The target was the carrier domain-containing protein from Gammaproteobacteria.

Target sequence: MDKSRVIDILKRIIAEDLDLNIGYDQIDDAASFLEDGLALDSISMAEFINLLEGRFQIRILDEDLETATFCSLDSVAALVQARMAERACEVEA

Starting antibody Fv, numbered sequentially along each chain: VH: EVKLVESGGGLVKPGGSLKLSCAASGFTKGVRQMSWIRQTPEKRLEWVATITNRGGLKYYPDSVKGRFTISKDNARNTLYLQMSSLRSGDTALYYCTRVFKGPPLIRVWGQGTTVTVSS VL: DVLMTQTPLSLPVSLGDQASISCRSSQSLRFPLLFANLEWYLQKPGQSPKLLIYKISNRASGVPDRFSGSGSGTDFTLKISRVEAEDLGVYYCFQFFRRSETFGSGTKLEIK

Predicted complex (target, then binder):
């Protein structure tokens, strides 16, 4: 799955599933999840991570949850792609 | 000014079932999640169930997983806890809580309803 | 599930003393700005718990500045610089993240 499709799905989770009153078109690919951007509270962030795990059939470990990753939507999408690639390798092995 | 009122507690024999209710009144905008938290006779606070307001995700600790079910009825502004296969260790004062968006996140507590599991 | 271990379980003090309560998590709470859901509560008899500190070190509204929280990783501390009678009760640390919510065992702050 290419990165632009991952980003589309992530934006839909944020806009439609988290009750944040943020529209899809208001979410920039460079948007930070931190106070300088979307400023998700800890409950909304946890819900976002749990929902994306279900949508992509991946596991995000607590060790993966780094400030550098969550400073942009693009970096979160890269993490999702990496976990999808690891899942695909495990199935083939 | 949110008020949470729990009901449905009582005395139950081991292996029995109860359904707790929690009616919410007052300001209810901005709820992020709703939880049941119990306080044992030893004064320990134990989380027992959470439901997210919109995503429909439900979480339980291993100690009650498979025995307890959290649910809600948004039209009635009511949270439920269905308990089954009750054990003496489930004896507690059961609080209903709601967490409201922040900053900071604010947890509102009810007064609690007592469940006693005894033969 | 994350376990939260509090020490001491009972803390007898005289009014005006400094008090210190420790809380240790079984897993690192590594995201203090995003996921630093480490809180301190005070419960007085007959009342529900009331929030004192959120995100490790931030005082809740109306909480006096004699209360301070600190820590990181697995080790967290609540300090009361000068204990007053209204501070007596049971203190709980609390963490919540993703799929778990865990209270510490409690520390009863009481008069010697």
């Amino acid at each position: 799955m290419d990165k632009s499709r991952v980003i589309d799905i992530l934006k839909r989770i944020i806009a439609e599933d988290l009750d944040l009153n943020i529209g899809y078109d208001q979410i920039d690919d460079a948007a930070s999840f931190l106070e300088d951007g979307l400023a998700l509270d800890s409950i909304s962030m946890a819900e976002f991570i749990n929902l994306l795990e279900g949508r992509f059939q991946i596991r995000i470990l607590d060790e993966d949850l780094e400030t550098a990753t969550f400073c942009s939507l693009d970096s979160v999408a890269a993490l999702v792609q990496a976990r999808m690639a690891e899942r695909a390798c495990e199935v083939e092995a | 000014e949110v008020k949470l009122v729990e009901s449905g507690g009582g005395l139950v024999k081991p292996g029995g079932s109860l359904k707790l209710s929690c009616a919410a009144s007052g300001f209810t905008k901005g709820v992020r999640q709703m939880s049941w938290i119990r306080q044992t006779p030893e004064k320990r606070l134990e989380w027992v169930a959470t439901i997210t307001n919109r995503g429909g995700l439900k979480y339980y600790p291993d100690s009650v997983k498979g025995r307890f079910t959290i649910s809600k009825d948004n039209a009635r502004n009511t949270l439920y806890l269905q308990m089954s296969s009750l054990r003496s260790g489930d004896t507690a004062l059961y609080y209903c809580t709601r967490v409201f968006k922040g900053p900071p996140l604010i947890r509102v507590w009810g007064q609690g309803t007592t469940v006693t599991v005894s033969s | 599930d994350v376990l939260m271990t509090q020490t001491p379980l009972s803390l007898p003090v005289s009014l005006g003393d400094q008090a210190s309560i420790s809380c240790r998590s079984s897993q690192s709470l590594r995201f203090p700005l995003l996921f630093a859901n480490l809180e301190w509560y005070l419960q007085k008899p007959g009342q529900s718990p009331k929030l004192l500190i959120y995100k490790i070190s931030n005082r809740a509204s109306g909480v006096p500045d004699r209360f301070s929280g600190s820590g990181s990783g697995t080790d967290f501390t609540l300090k009361i610089s000068r204990v007053e009678a209204e501070d007596l009760g049971v203190y709980y640390c609390f963490q919540f993240f993703r799929r778990s919510e865990t209270f510490g065992s409690g520390t009863k702050l009481e008069i010697k």

All structures and binding outcomes here were predicted from modeled complexes, not measured.

## Mutant 1: heavy-chain 105

In terms of predicted binding, L to A at heavy-chain position 105 was a large step backward from the template, the best design so far. This CDR-H3 leucine had packed against target D41 and I43. Alanine probably left too little nonpolar surface there, but the mutant could not be placed reliably.

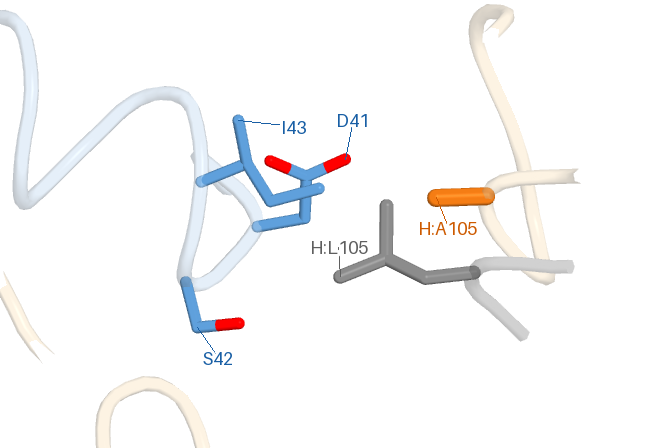
Heavy-chain L to A at position 105 near target D41 and I43, with the old side chain gray, the new one orange and target residues blue. In every panel, a dashed line is a polar contact in that particular model; the text goes by what most predictions agree on, which may be fewer bonds.

## Mutant 2: heavy-chain 52 and 105

Once T to R at heavy-chain position 52 and L to R at position 105 were made, the predicted grip was far looser than the template's. T52 in CDR-H2 had rested against target E47, and L105 against D41 and I43. The arginines may have been too long despite the nearby acids, but no dependable complex emerged to show this.

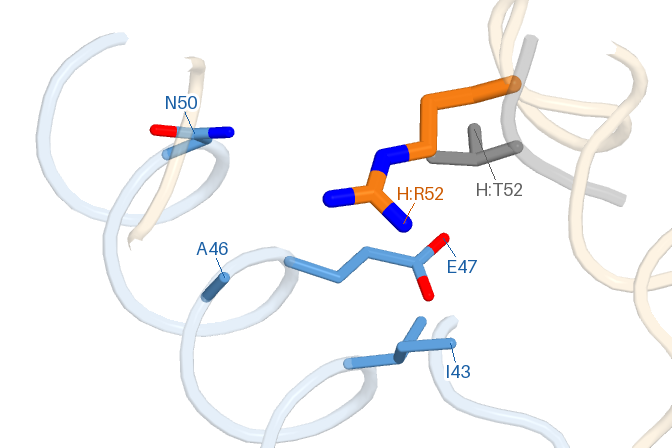
Heavy-chain T to R at position 52 near target I43, E47 and N50.

## Mutant 3: heavy-chain 105

Carrying L to Y at heavy-chain position 105, the binder was greatly impaired in predicted binding relative to the template. Its placement was again uncertain. With both smaller and larger replacements faring badly, the site beside target D41 and I43 seemed to suit leucine's size and shape.

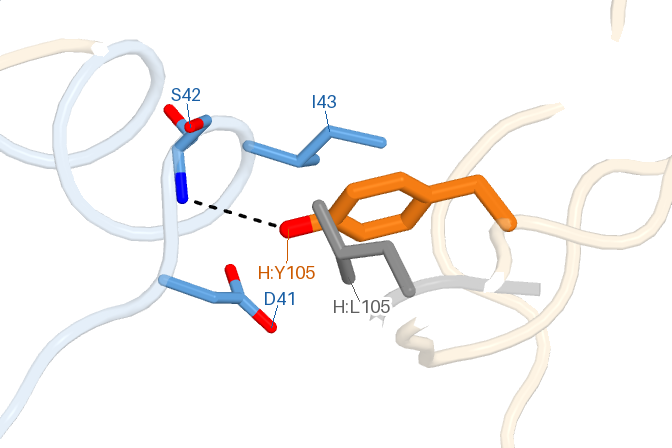
Heavy-chain L to Y at position 105 near target D41 and I43.

## Mutant 4: heavy-chain 32

For predicted binding, R to Q at heavy-chain position 32 was a step back from the template. This CDR-H1 arginine had formed a salt bridge with target D41, packed on I43 and hydrogen-bonded to S44. Glutamine is shorter and neutral, which may explain the loss, although its contacts could not be modeled with confidence.

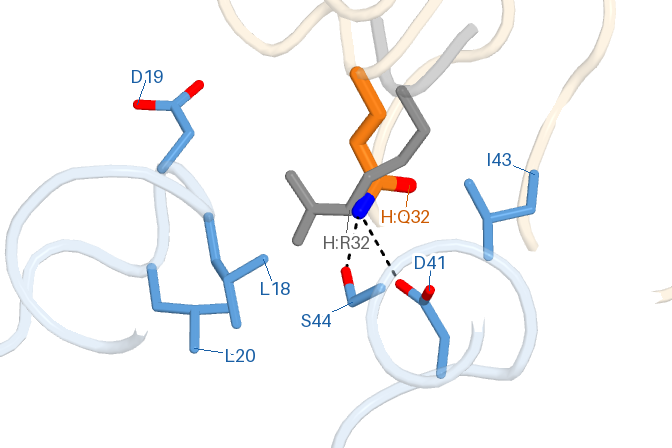
Heavy-chain R to Q at position 32 near target D41, I43 and S44.

## Mutant 5: light-chain 31 and 35

With F to N at light-chain position 31 and F to Q at position 35, the binder was predicted to grip more tightly than the template. In CDR-L1, F31 had packed on target L65 and E66, and F35 on M45 and L65. N31 only grazed D62 and L65, and Q35 made no lasting contact.

Elsewhere, light-chain L33 reached target F70 and heavy-chain G55 gained a backbone hydrogen bond with target D17, while light-chain R98 lost its bond to N50. Removing the rings may have let the binder settle differently. Both changes entered the template.

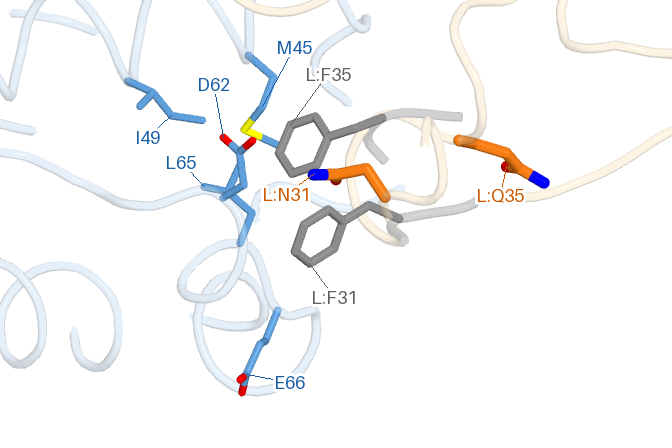
Light-chain F to N at position 31 and F to Q at position 35 near target M45, L65 and E66.

## Mutant 6: heavy-chain 57 and 59

Bearing L to Y at heavy-chain position 57 and Y to S at position 59, the binder was predicted to bind less well than the template. Y57 kept leucine's packing on target N50 and L51 and added a hydrogen bond to N50, while S59 lost the one Y59 had made.

Heavy-chain T52 and G55 also lost their hydrogen bonds to target E47, G55 lost its bond to D17, and light-chain R99 came close to the like-charged target R59. One new bond apparently could not offset all this.

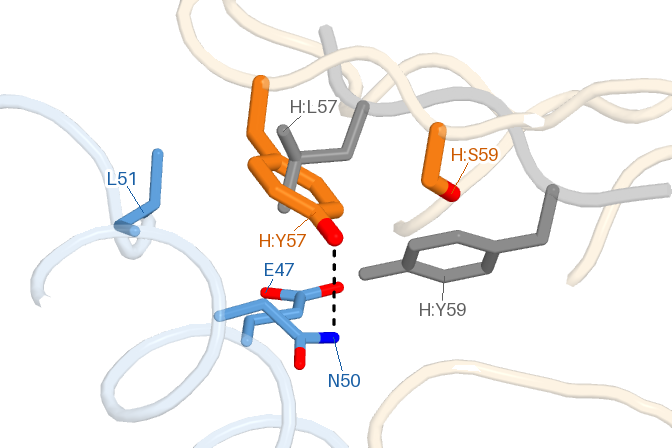
Heavy-chain L to Y at position 57 and Y to S at position 59 near target E47, N50 and L51.

## Mutant 7: heavy-chain 55 and 59

In predicted binding, G to I at heavy-chain position 55 with Y to F at position 59 fell far behind the template. G55's backbone hydrogen bonds to target D17 and E47 gave way to isoleucine packing on E47 and L51. F59 touched N50 but lacked the hydroxyl to bond with it, and heavy-chain R54 lost its salt bridge to target D19. Nonpolar contact seemed a poor substitute for this polar network.

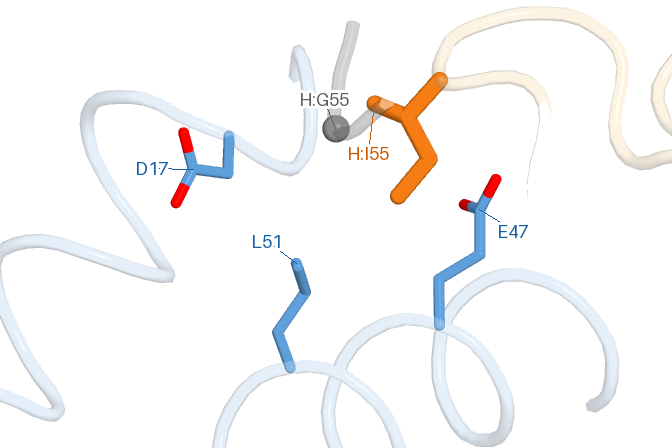
Heavy-chain G to I at position 55 near target D17, E47 and L51.

## Mutant 8: light-chain 98

Once R to K was made at light-chain position 98, the predicted hold was much weaker than the template's. This CDR-L3 arginine had formed salt bridges with target E53 and D62, hydrogen-bonded to the I60 backbone and packed on A46. No reliable arrangement was found with lysine, which keeps the charge but probably could not engage as many partners as arginine's branched tip.

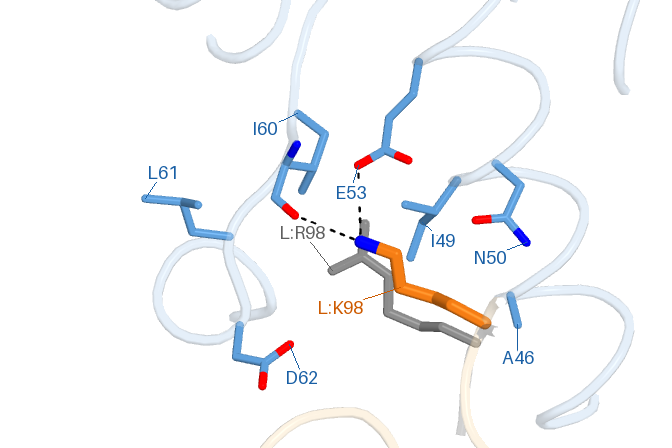
Light-chain R to K at position 98 near target E53, I60 and D62.

## Mutant 9: heavy-chain 54

Carrying R to K at heavy-chain position 54, the binder was improved in predicted binding over the template. Lysine kept the packing on target D17 and D19 but dropped the salt bridge to D19, so the contacts did not explain the gain. The change was carried forward.

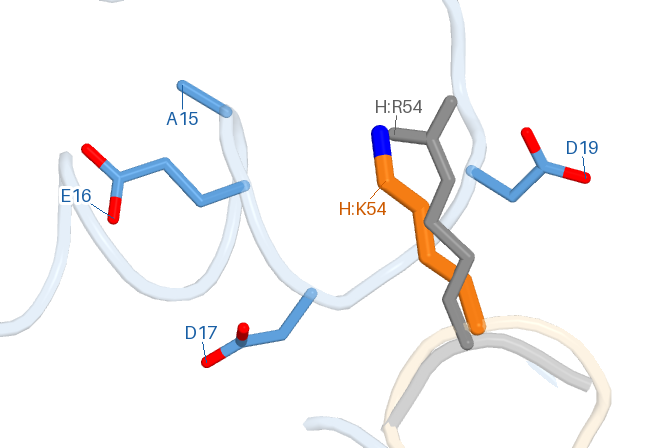
Heavy-chain R to K at position 54 near target D17 and D19.

## Mutant 10: light-chain 33

In terms of predicted binding, L to I at light-chain position 33 was an advance on the template. Leucine had packed on target L65 and F70, and isoleucine added M45, E66 and T67. Neighboring light-chain L34 picked up target A46 and I49, while light-chain R98 left A46. Branching nearer the backbone probably fitted the loop better to this largely hydrophobic patch. The template took on I33.

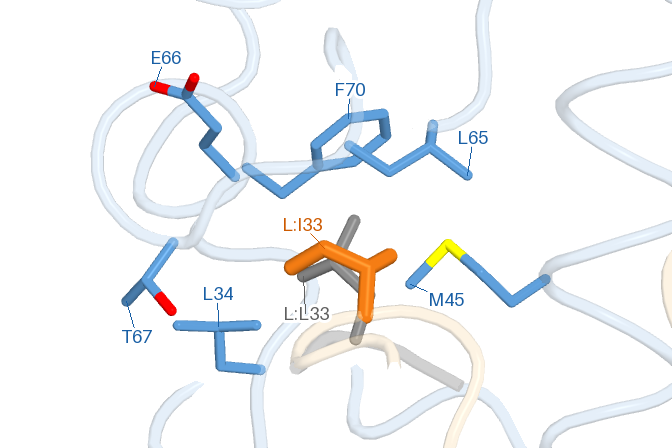
Light-chain L to I at position 33 near target M45, L65 and F70.

## Mutant 11: light-chain 31 and 32

After N to A at light-chain position 31 and P to S at position 32, the predicted grip was about as tight as the template's. A31 gave up asparagine's packing on target L65 and its hydrogen bond to the D62 backbone, while S32 packed on L65, which proline had only brushed. Heavy-chain K54 gained a bond to the target E16 backbone, and light-chain L34 lost target I49. These shifts may have canceled out, and neither change was kept.

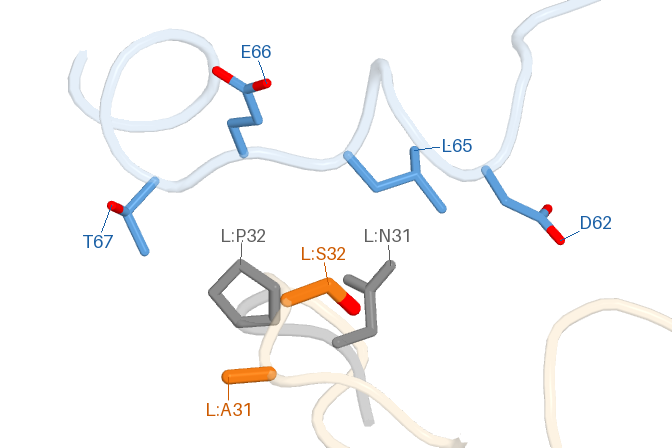
Light-chain N to A at position 31 and P to S at position 32 near target D62 and L65.

## Mutant 12: light-chain 98

With R to D at light-chain position 98, the binder was impaired in predicted binding relative to the template. The salt bridges to target E53 and D62 and the bond to the I60 backbone disappeared, and aspartate put a negative charge beside D62. Taken with the lysine result, this suggested that the site needed arginine's geometry as well as its charge.

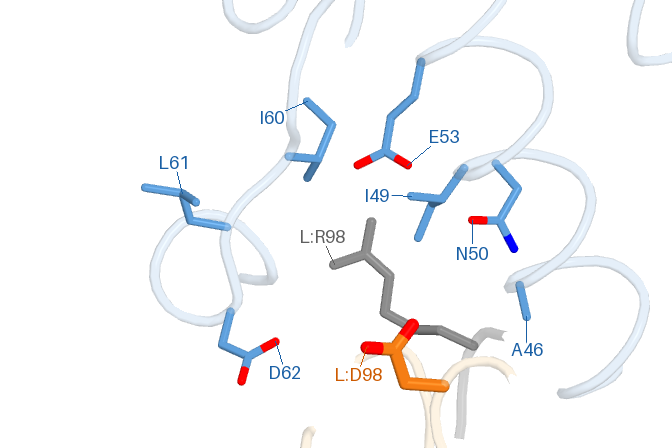
Light-chain R to D at position 98 near target E53, I60 and D62.

## Mutant 13: heavy-chain 52 and 56

For predicted binding, T to A at heavy-chain position 52 with G to K at position 56 was a major step back from the template. Alanine lost threonine's hydrogen bond and most of its contact with target E47. K56 formed a salt bridge with D17, where glycine had only skimmed E47.

Heavy-chain N53 gained hydrogen bonds to both acids, but K54 and G55 lost their contacts with D17. The new interactions seemingly did not make up for a disturbed CDR-H2.

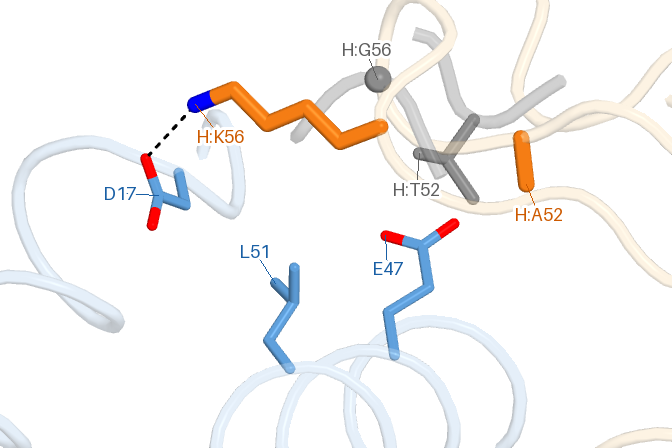
Heavy-chain T to A at position 52 and G to K at position 56 near target D17 and E47.

## Mutant 14: light-chain 37 and 97

Once N to E at light-chain position 37 and F to Y at position 97 were made, the binder was expected to grip more tightly than the template. E37 lost asparagine's hydrogen bond to target S42, while Y97 kept the ring against D62 and added a hydrogen bond to it.

Heavy-chain R32 also gained a bond to the target D19 backbone, and the light-chain R98 backbone gained one to N50. The new hydroxyl plausibly helped, though neither change was tested alone. Both were retained.

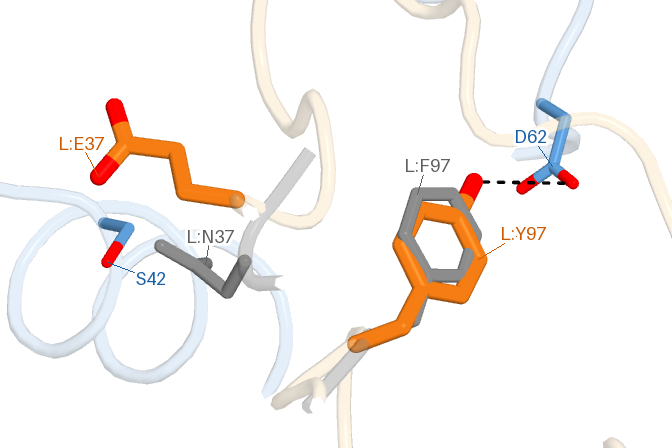
Light-chain N to E at position 37 and F to Y at position 97 near target S42 and D62.

## Mutant 15: heavy-chain 32 and 53

Carrying R to V at heavy-chain position 32 and N to A at position 53, the binder was far weaker than the template in predicted binding. Valine still packed on target I43 but lost the D41 salt bridge and the hydrogen bonds to S44 and the D19 backbone. A53 lost only a glancing contact with D19. Given the earlier glutamine result, losing R32 was the likelier cause.

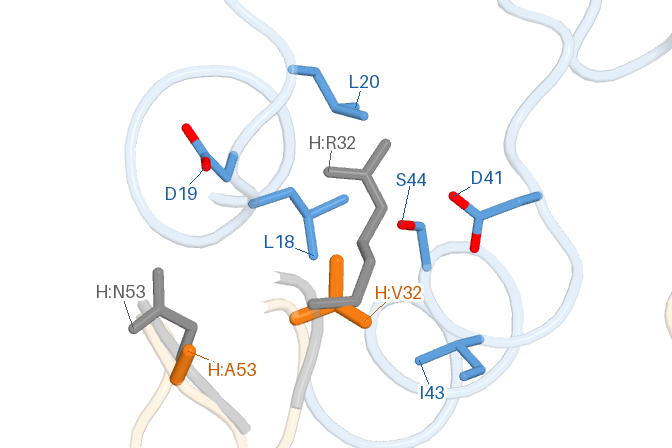
Heavy-chain R to V at position 32 and N to A at position 53 near target D19, D41 and S44.

## Best design and target preferences

Mutant 14 was the best overall, with predicted binding far better than the starting design's and a confidently modeled interface. It carried heavy-chain K54 and light-chain N31, I33, Q35, E37 and Y97.

Final sequence: VH: EVKLVESGGGLVKPGGSLKLSCAASGFTKGVRQMSWIRQTPEKRLEWVATITNKGGLKYYPDSVKGRFTISKDNARNTLYLQMSSLRSGDTALYYCTRVFKGPPLIRVWGQGTTVTVSS VL: DVLMTQTPLSLPVSLGDQASISCRSSQSLRNPILQAELEWYLQKPGQSPKLLIYKISNRASGVPDRFSGSGSGTDFTLKISRVEAEDLGVYYCFQFYRRSETFGSGTKLEIK

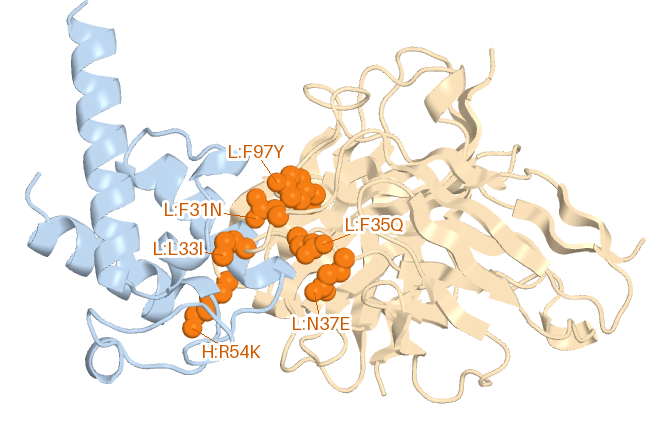
The final complex, with the target pale blue, the binder pale orange and side chains that differ from the start as orange spheres.

The predictions favored arginine at heavy-chain 32, facing target D41 and S44, and at light-chain 98, spanning target E53 and D62. They favored leucine at heavy-chain 105 against target I43, and light-chain I33 and L34 over the patch around target M45 and L65.

In CDR-H2, they favored keeping heavy-chain T52, G55 and Y59 for hydrogen bonds to target D17, E47 and N50, with lysine at 54. Polar residues at light-chain 31 and 35, and Y97 with E37, were supported only as pairs.

The changes to avoid, by these predictions, were replacing either key arginine, resizing heavy-chain L105, and trading the CDR-H2 hydrogen bonds for bulk or extra charge.